Mutations in a minibinder against the flagellar protein FliJ

The target, FliJ from Thiomicrorhabdus: MPNRLQRLHKLIELAEMELDKAGQTFHYMQNKLATEQGQVNSLLDYQADYAQQPISMGAIPAIQLQSRSAFSDKLNHAIIAQQQQVEESEKMVEMAQSAWQEKRANLKALQALYSRIENAENARINRQEQKLMDELSAQKFYQNQLKDR

The starting binder, 72 residues long: DMSPDELDDARISMLEDLRAVNQRRSAGELGPDETRAEARAVLRRYPEVIRESDPEDYLFQVIRFVAAELLR

Predicted structure:
């Protein structure tokens, strides 16, 4: 019994370390996703503002139209790339959350087993102590009856 | 057939062995192929745990999870 509880205690300590690591990963991935979502929103806001900029009303050289179109294409590619990064980070958050929940369930299972074995051992000790106290009380009563002789 | 206490002891030993493999992997002592080989060796040492455990036993569920991570 003490050997089994000691072995389980070490396994619980290791499971606690794994749960902490999974929790840190989950929180890191959540923060990364939030940052990346903010970057998409900033790019979308900039795209909206750029699309509202007026074009000069005078003669527009072909170079200005080419530069404006090239920049719009670059901005679209940046937005698409950032949206893809958000999608990848969303998958990473889901994986990290699942891993964290599994580590938590594993720790709870080990703790439940530890408690079951500990309670059974305490119950055994309490029954043994009560039996000894009953025997001592019976012996004391018998000795007192002999003295009244 | 094993008594319930003998099976619990075997499950604890199996989990200790799997966690030792994981510690060696985390320390950089085992590459991915070596980790899978060591994990499979642990599974082969405890056929009684695999055959006789109740699928709903909490400790067996932990064993399956840890083994699956090492075999990935």
């Amino acid at each position: 019994m003490p050997n089994r509880l000691q072995r389980l205690h070490k396994l619980i300590e290791l499971a606690e370390m794994e749960l902490d690591k999974a929790g840190q990963t989950f929180h890191y991935m959540q923060n990364k996703l939030a940052t990346e979502q903010g970057q998409v929103n900033s790019l979308l806001d900039y795209q909206a503002d750029y699309a509202q900029q007026p074009i000069s009303m005078g003669a527009i050289p072909a170079i200005q139209l080419q530069s404006r179109s090239a920049f719009s294409d670059k901005l679209n590619h940046a937005i698409i790339a950032q949206q893809q990064q958000v999608e990848e980070s969303e998958k990473m958050v889901e994986m990290a959350q699942s891993a964290w929940q599994e580590k938590r369930a594993n720790l709870k299972a080990l703790q439940a087993l530890y408690s079951r074995i500990e309670n059974a051992e305490n119950a055994r000790i309490n029954r043994q102590e009560q039996k000894l106290m009953d025997e001592l009380s019976a012996q004391k009563f018998y000795q007192n009856q002999l003295k009244d002789r | 057939d094993m008594s319930p206490d003998e099976l619990d002891d075997a499950r604890i030993s199996m989990l200790e062995d799997l966690r030792a493999v994981n510690q060696r992997r985390s320390a950089g002592e085992l590459g991915p192929d070596e980790t899978r080989a060591e994990a499979r060796a642990v599974l082969r040492r405890y056929p009684e745990v695999i055959r006789e455990s109740d699928p709903e036993d909490y400790l067996f569920q932990v064993i399956r999870f840890v083994a699956a991570e090492l075999l990935r």

The site lies on the target's helices. One stretch presents the positively charged Arg4 and Arg7 alongside Leu8, Leu11 and Leu14, and meets helix 1 of the binder. Another runs from the polar Glu102, Lys103 and Asn106 to the nonpolar Ala109 and Leu113, and meets helix 4. All structures and binding effects described here come from computation rather than measurement. Every mutation is in the binder, and each variant is built from, and compared with, the best design so far.

Carrying glutamate 16 to lysine, the binder is predicted to be greatly impaired in binding relative to the starting design. Glu16, on helix 1, forms a salt bridge with target Arg7 and rests against target Leu11. The variant has no reliable bound arrangement, plausibly because lysine turns an attraction to the arginine into a repulsion. Glu16 stays.

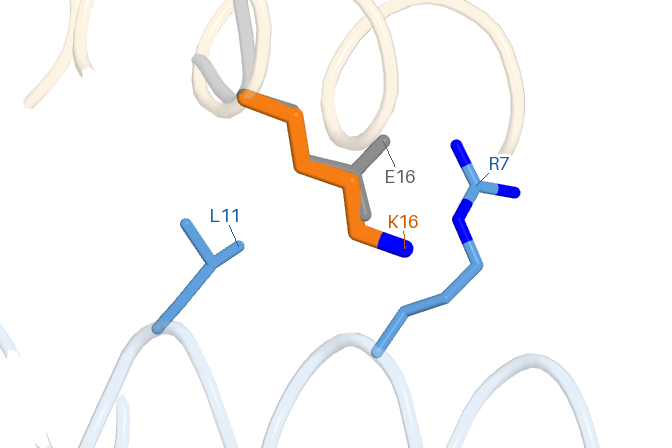
Glutamate 16 to lysine, overlaid on the earlier pose, with the old side chain gray, the new one orange, and target Arg7 and Leu11 blue. Each close-up shows one of several predicted models, with close polar atoms joined by dashes; only those that persist from model to model count as bonds in the text.

As for isoleucine 12 to tyrosine together with valine 62 to glutamine, this variant is modelled to bind far more loosely. Ile12, on helix 1, nestles among target Arg4, Arg7 and Leu8, while Val62, on helix 4, touches target Asn106. With both changed, the binder's placement is uncertain. The tyrosine ring may be too bulky, but neither mutation can be blamed alone, and both are dropped.

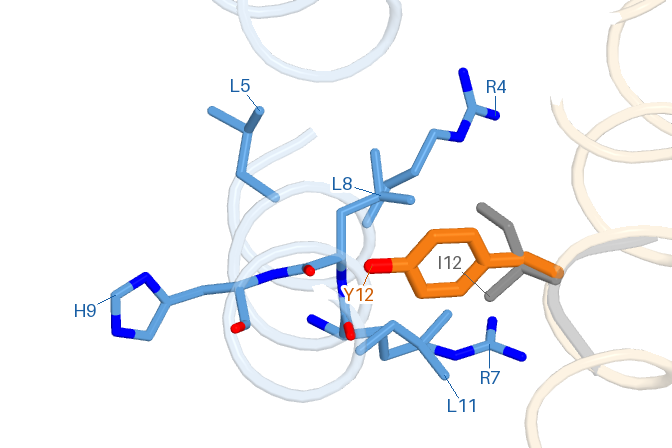
Isoleucine 12 to tyrosine, overlaid on the earlier pose, with target residues including Arg4, Arg7, Leu8 and Leu11.

Changing isoleucine 12 to aspartate sharply weakens predicted binding. An acid might seem suited to target Arg4 and Arg7, yet no dependable complex emerges. Arginine has a hydrocarbon stem as well as a charged tip, and this position probably needs to cover those stems and target Leu8, which aspartate would do poorly. Ile12 is retained.

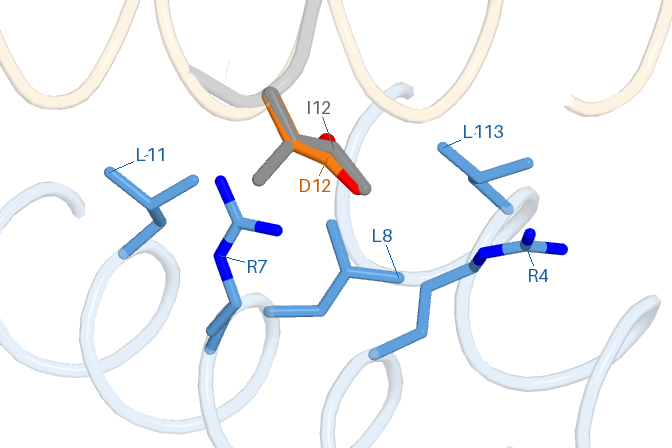
Isoleucine 12 to aspartate, overlaid on the earlier pose, with target Arg4, Arg7, Leu8, Leu11 and Leu113.

If aspartate 5 is changed to tyrosine, binding is expected to go down steeply. Asp5, early in helix 1, makes a salt bridge with target Arg4. A neutral ring cannot supply that charge pairing, which may be why the variant has no well-defined position on the target. The mutation is discarded.

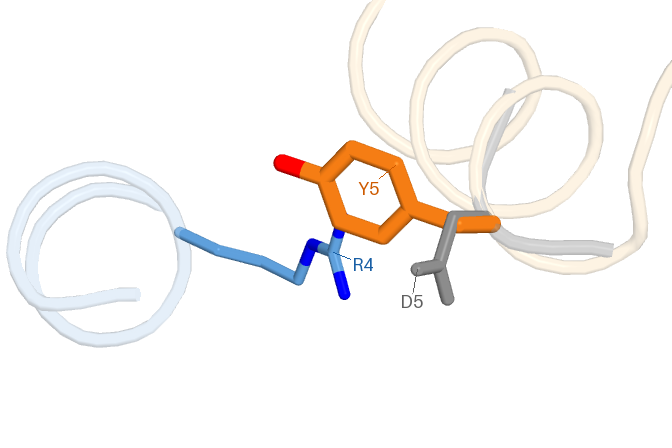
Aspartate 5 to tyrosine, overlaid on the earlier pose, with target Arg4.

With serine 13 changed to tyrosine, the binder is severely impaired in computed binding. Ser13, on helix 1, hydrogen-bonds to target Arg7, whereas the variant cannot be placed with confidence. Tyrosine also has a hydroxyl, but holds it much farther from the backbone, probably too far for the same bond. Ser13 stays.

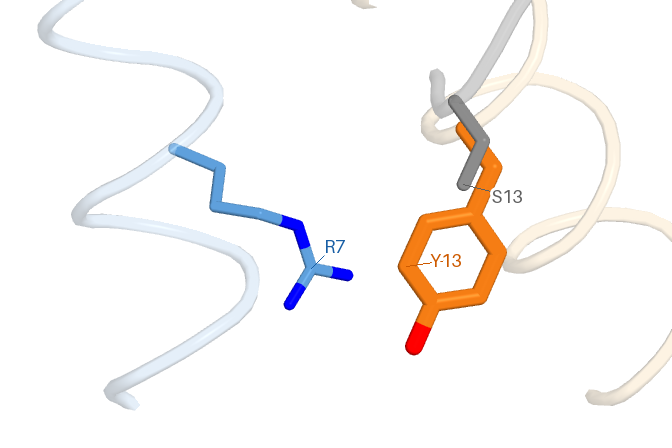
Serine 13 to tyrosine, with target Arg7.

In the case of serine 13 to aspartate, the binder is predicted to hold the target more loosely. The loss is smaller than with tyrosine, but again no trustworthy contact replaces the hydrogen bond to target Arg7. Opposite charge would seem helpful, so the contacts leave this result unexplained, though both substitutions suggest that serine's small size matters. Serine is kept.

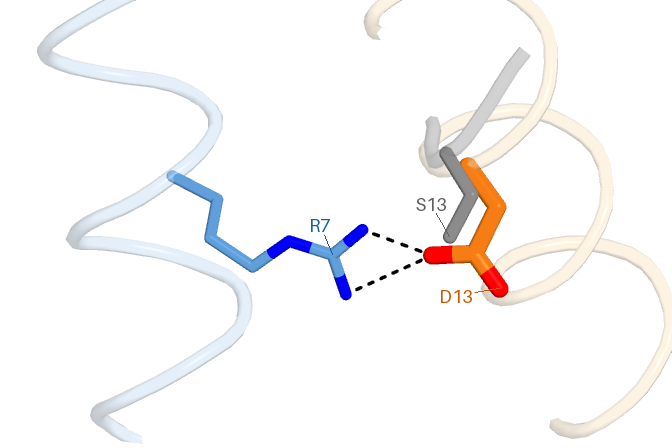
Serine 13 to aspartate, with target Arg7.

Combining aspartate 5 to glutamate with isoleucine 12 to valine greatly weakens modelled binding. Both helix 1 mutations are conservative, yet the bound arrangement becomes uncertain. The longer acid may misalign the salt bridge to target Arg4, or the shorter valine may leave a gap against target Arg4, Arg7 and Leu8. Their effects cannot be separated, and neither is carried forward.

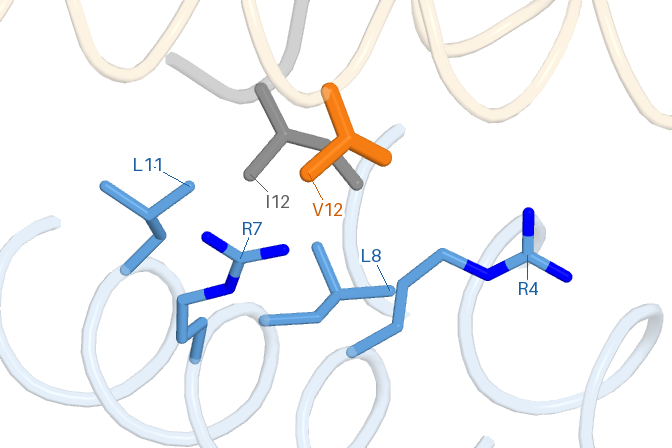
Isoleucine 12 to valine, with target Arg4, Arg7, Leu8 and Leu11.

If aspartate 8 is changed to leucine, predicted binding goes up. The aspartate, on helix 1, has no lasting contact with the target, while the leucine lies against target Arg4. It probably extends the nonpolar surface around binder Ile12, one helical turn away. This variant becomes the best design so far.

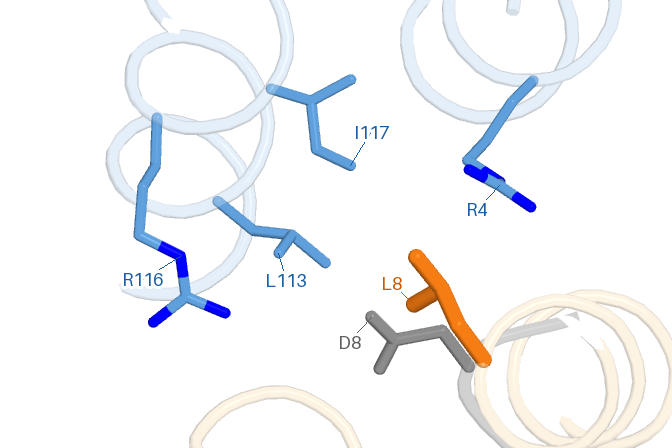
Aspartate 8 to leucine, with target Arg4, Leu113, Arg116 and Ile117.

Carrying asparagine 22 to arginine, the binder is predicted to bind less well than the best design so far. Asn22, on helix 1, only grazes target Glu18. An arginine could in principle pair with that acid, but its charge ends up near target Lys103, and repulsion is the likely cost. Asn22 remains.

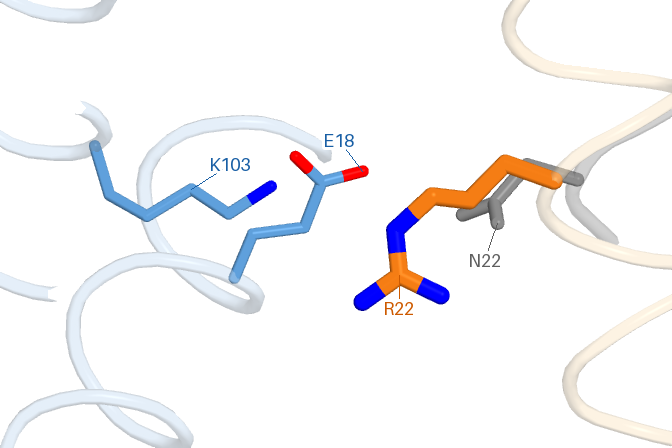
Asparagine 22 to arginine, with target Glu18 and Lys103.

As for glutamate 16 to tyrosine, the variant is computed to bind much more loosely. Tyrosine might lie against target Leu11 as glutamate does, but it cannot form the salt bridge to target Arg7, and no convincing complex results. Lost charge and added bulk may both contribute. The mutation is set aside.

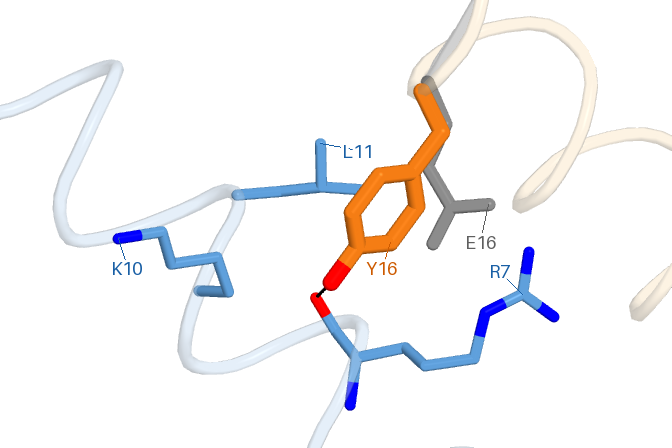
Glutamate 16 to tyrosine, with target Arg7, Lys10 and Leu11.

Changing leucine 15 to lysine weakens predicted binding by a wide margin. Leu15, on helix 1, meets target Leu11 in a purely hydrophobic contact. Lysine would bring a charge to that oily surface, a likely reason the variant finds no clear way to sit on the target. Leu15 is retained.

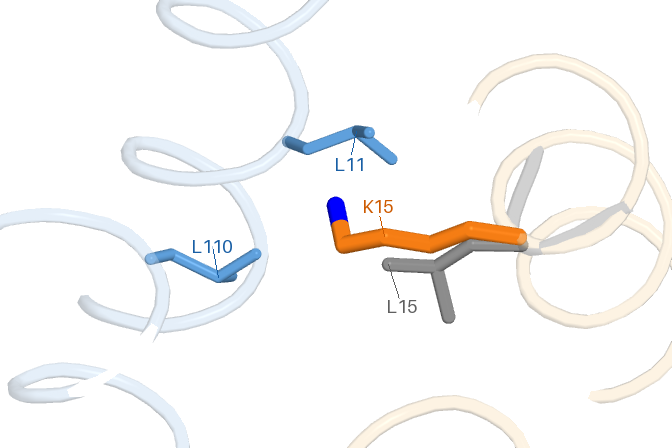
Leucine 15 to lysine, overlaid on the earlier pose, with target Leu11 and Leu110.

If glutamate 16 is changed to isoleucine, binding is expected to fall. Isoleucine still touches target Arg7 and Leu11, but the salt bridge to the arginine is gone. The preserved packing may explain why it costs less than lysine or tyrosine. Together, the three variants suggest that glutamate contributes both fit and charge, and it stays.

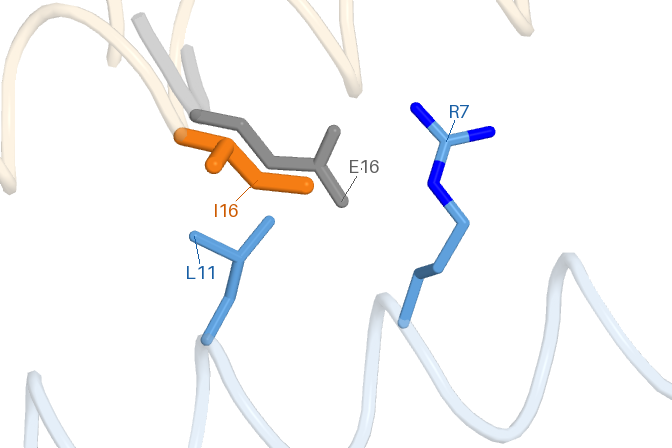
Glutamate 16 to isoleucine, with target Arg7 and Leu11.

With leucine 8 changed to alanine, the binder is heavily impaired in modelled binding. The leucine leans on target Arg4, and without it the binder's placement is unreliable. Alanine is nonpolar too, but its single methyl group probably cannot reach, suggesting that leucine does more than remove the original aspartate's charge. The binder keeps Leu8.

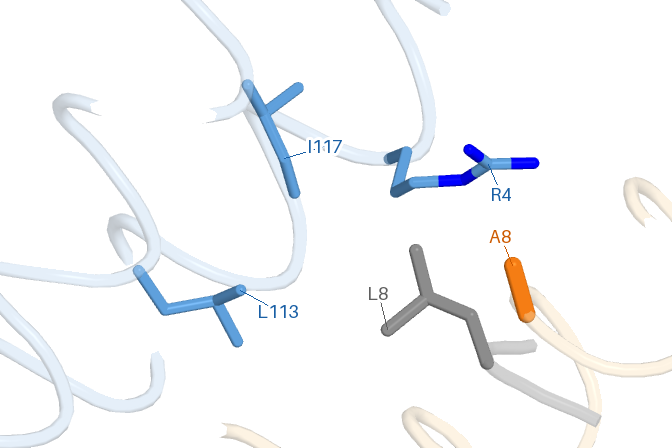
Leucine 8 to alanine, with target Arg4, Leu113 and Ile117.

In the case of leucine 59 to glutamine, the predicted hold on the target is far looser. Leu59, on helix 4, presses against target Leu113, while the variant gives no dependable complex. Glutamine is similar in size, so the likelier problem is its polar amide, which cannot hydrogen-bond to a leucine side chain. Leu59 stays.

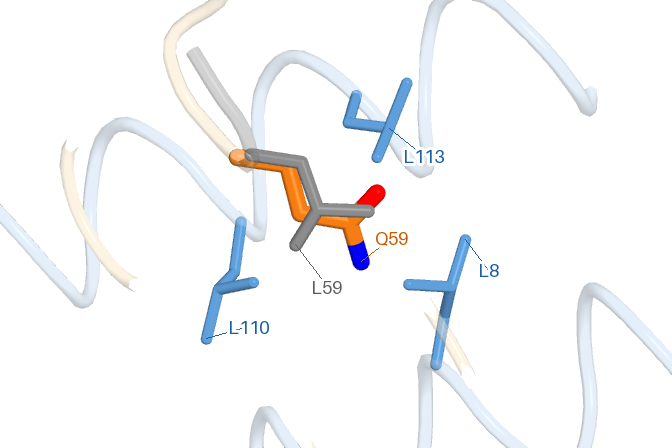
Leucine 59 to glutamine, overlaid on the earlier pose, with target Leu8, Leu110 and Leu113.

Pairing valine 62 to arginine with glutamate 69 to tryptophan drastically weakens computed binding. On helix 4, Val62 sits against target Asn106 and Glu69 forms a salt bridge with target Lys103. The variant's contacts are too uncertain to interpret. Crowding at position 62, loss of the charge pair at position 69, or both could be responsible. Neither mutation is kept.

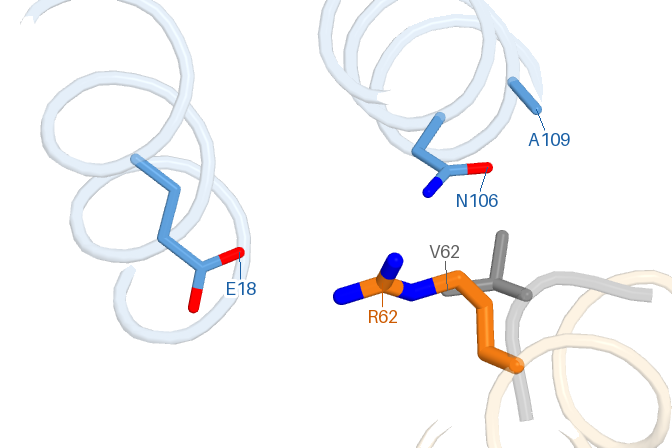
Valine 62 to arginine, with target Glu18, Asn106 and Ala109.

If phenylalanine 65 is changed to arginine, predicted binding goes up greatly. Phe65, on helix 4, lays a nonpolar ring against target Glu102 and Asn106. Arginine maintains the contact with the glutamate and hydrogen-bonds to the asparagine, so it probably suits this polar patch better. Its charge may also help, although no salt bridge appears. Elsewhere, binder Asp5 gains a backbone hydrogen bond with target Arg4. This variant becomes the best design so far.

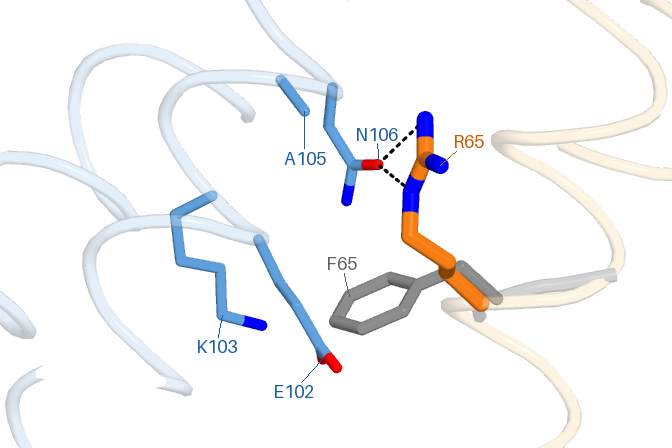
Phenylalanine 65 to arginine, with target Glu102, Lys103, Ala105 and Asn106.

Carrying arginine 19 to valine and tyrosine 58 to glycine, the binder is predicted to bind better than the best design so far. On helix 1, Arg19 touches target Leu14 and forms a salt bridge with target Glu18, whereas valine settles against target Leu11. On helix 4, Tyr58 rests on target Ala109, which glycine hardly reaches. Packing around target Leu11 may outweigh the losses, but the contacts do not clearly explain the gain, and neither mutation can take sole credit. Both are carried forward.

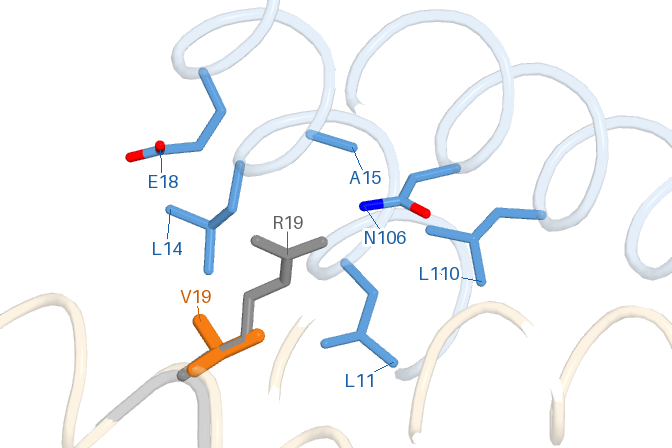
Arginine 19 to valine, with target residues including Leu11, Leu14 and Glu18.

The best design overall combines aspartate 8 to leucine, arginine 19 to valine, tyrosine 58 to glycine and phenylalanine 65 to arginine. It is predicted to bind far better than the starting design, and its interface is modelled with confidence.

Its sequence is: DMSPDELLDARISMLEDLVAVNQRRSAGELGPDETRAEARAVLRRYPEVIRESDPEDGLFQVIRRVAAELLR

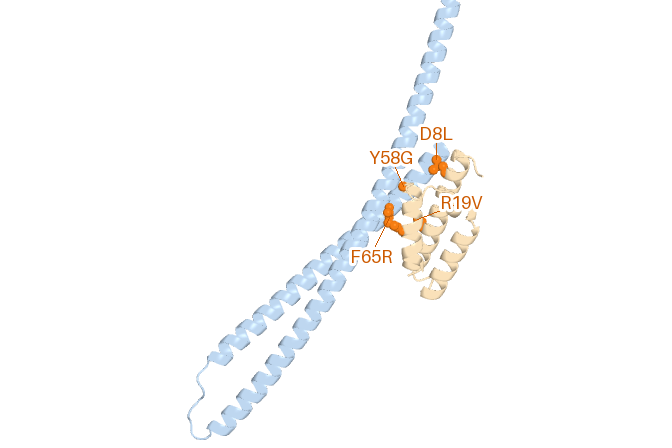
The whole final complex, with the target pale blue, the binder pale orange, and side chains that differ from the start as orange spheres.

Against this target, the predictions favor a hydrophobic strip on binder helix 1, edged with closely fitted polar residues. Binder Leu8 contacts target Arg4 and, in the final design, target Leu113. Binder Ile12 fits among target Arg4, Arg7 and Leu8, and binder Leu15 and Val19 cover target Leu11. Along the edge, binder Asp5 and Asp9 pair with target Arg4, binder Ser13 and Glu16 hold target Arg7, and binder Asn22 hydrogen-bonds to target Glu18.

On helix 4, the predictions favor leucine at position 59 against target Leu113 and a hydrogen-bonding arginine at position 65 beside target Glu102 and Asn106. The binder's compact Val62 and acidic Glu69 meet target Asn106 and Lys103 respectively, although Glu69 also lies near the like charge of target Glu18. Positions 19, 58, 62 and 69 are changed only in pairs, and position 9 is never changed, so their individual needs are less certain.

The predictions disfavor positive charge at binder positions 16 and 22, loss of the acid at 16, and charged or polar replacements at 12, 15 and 59. They also argue against tyrosine at 5, 13 or 16, aspartate at 13, and shrinking the leucine at 8. Even beside the target's arginines, an acid appears to help only where it fits, and nonpolar packing against those same arginines matters as well.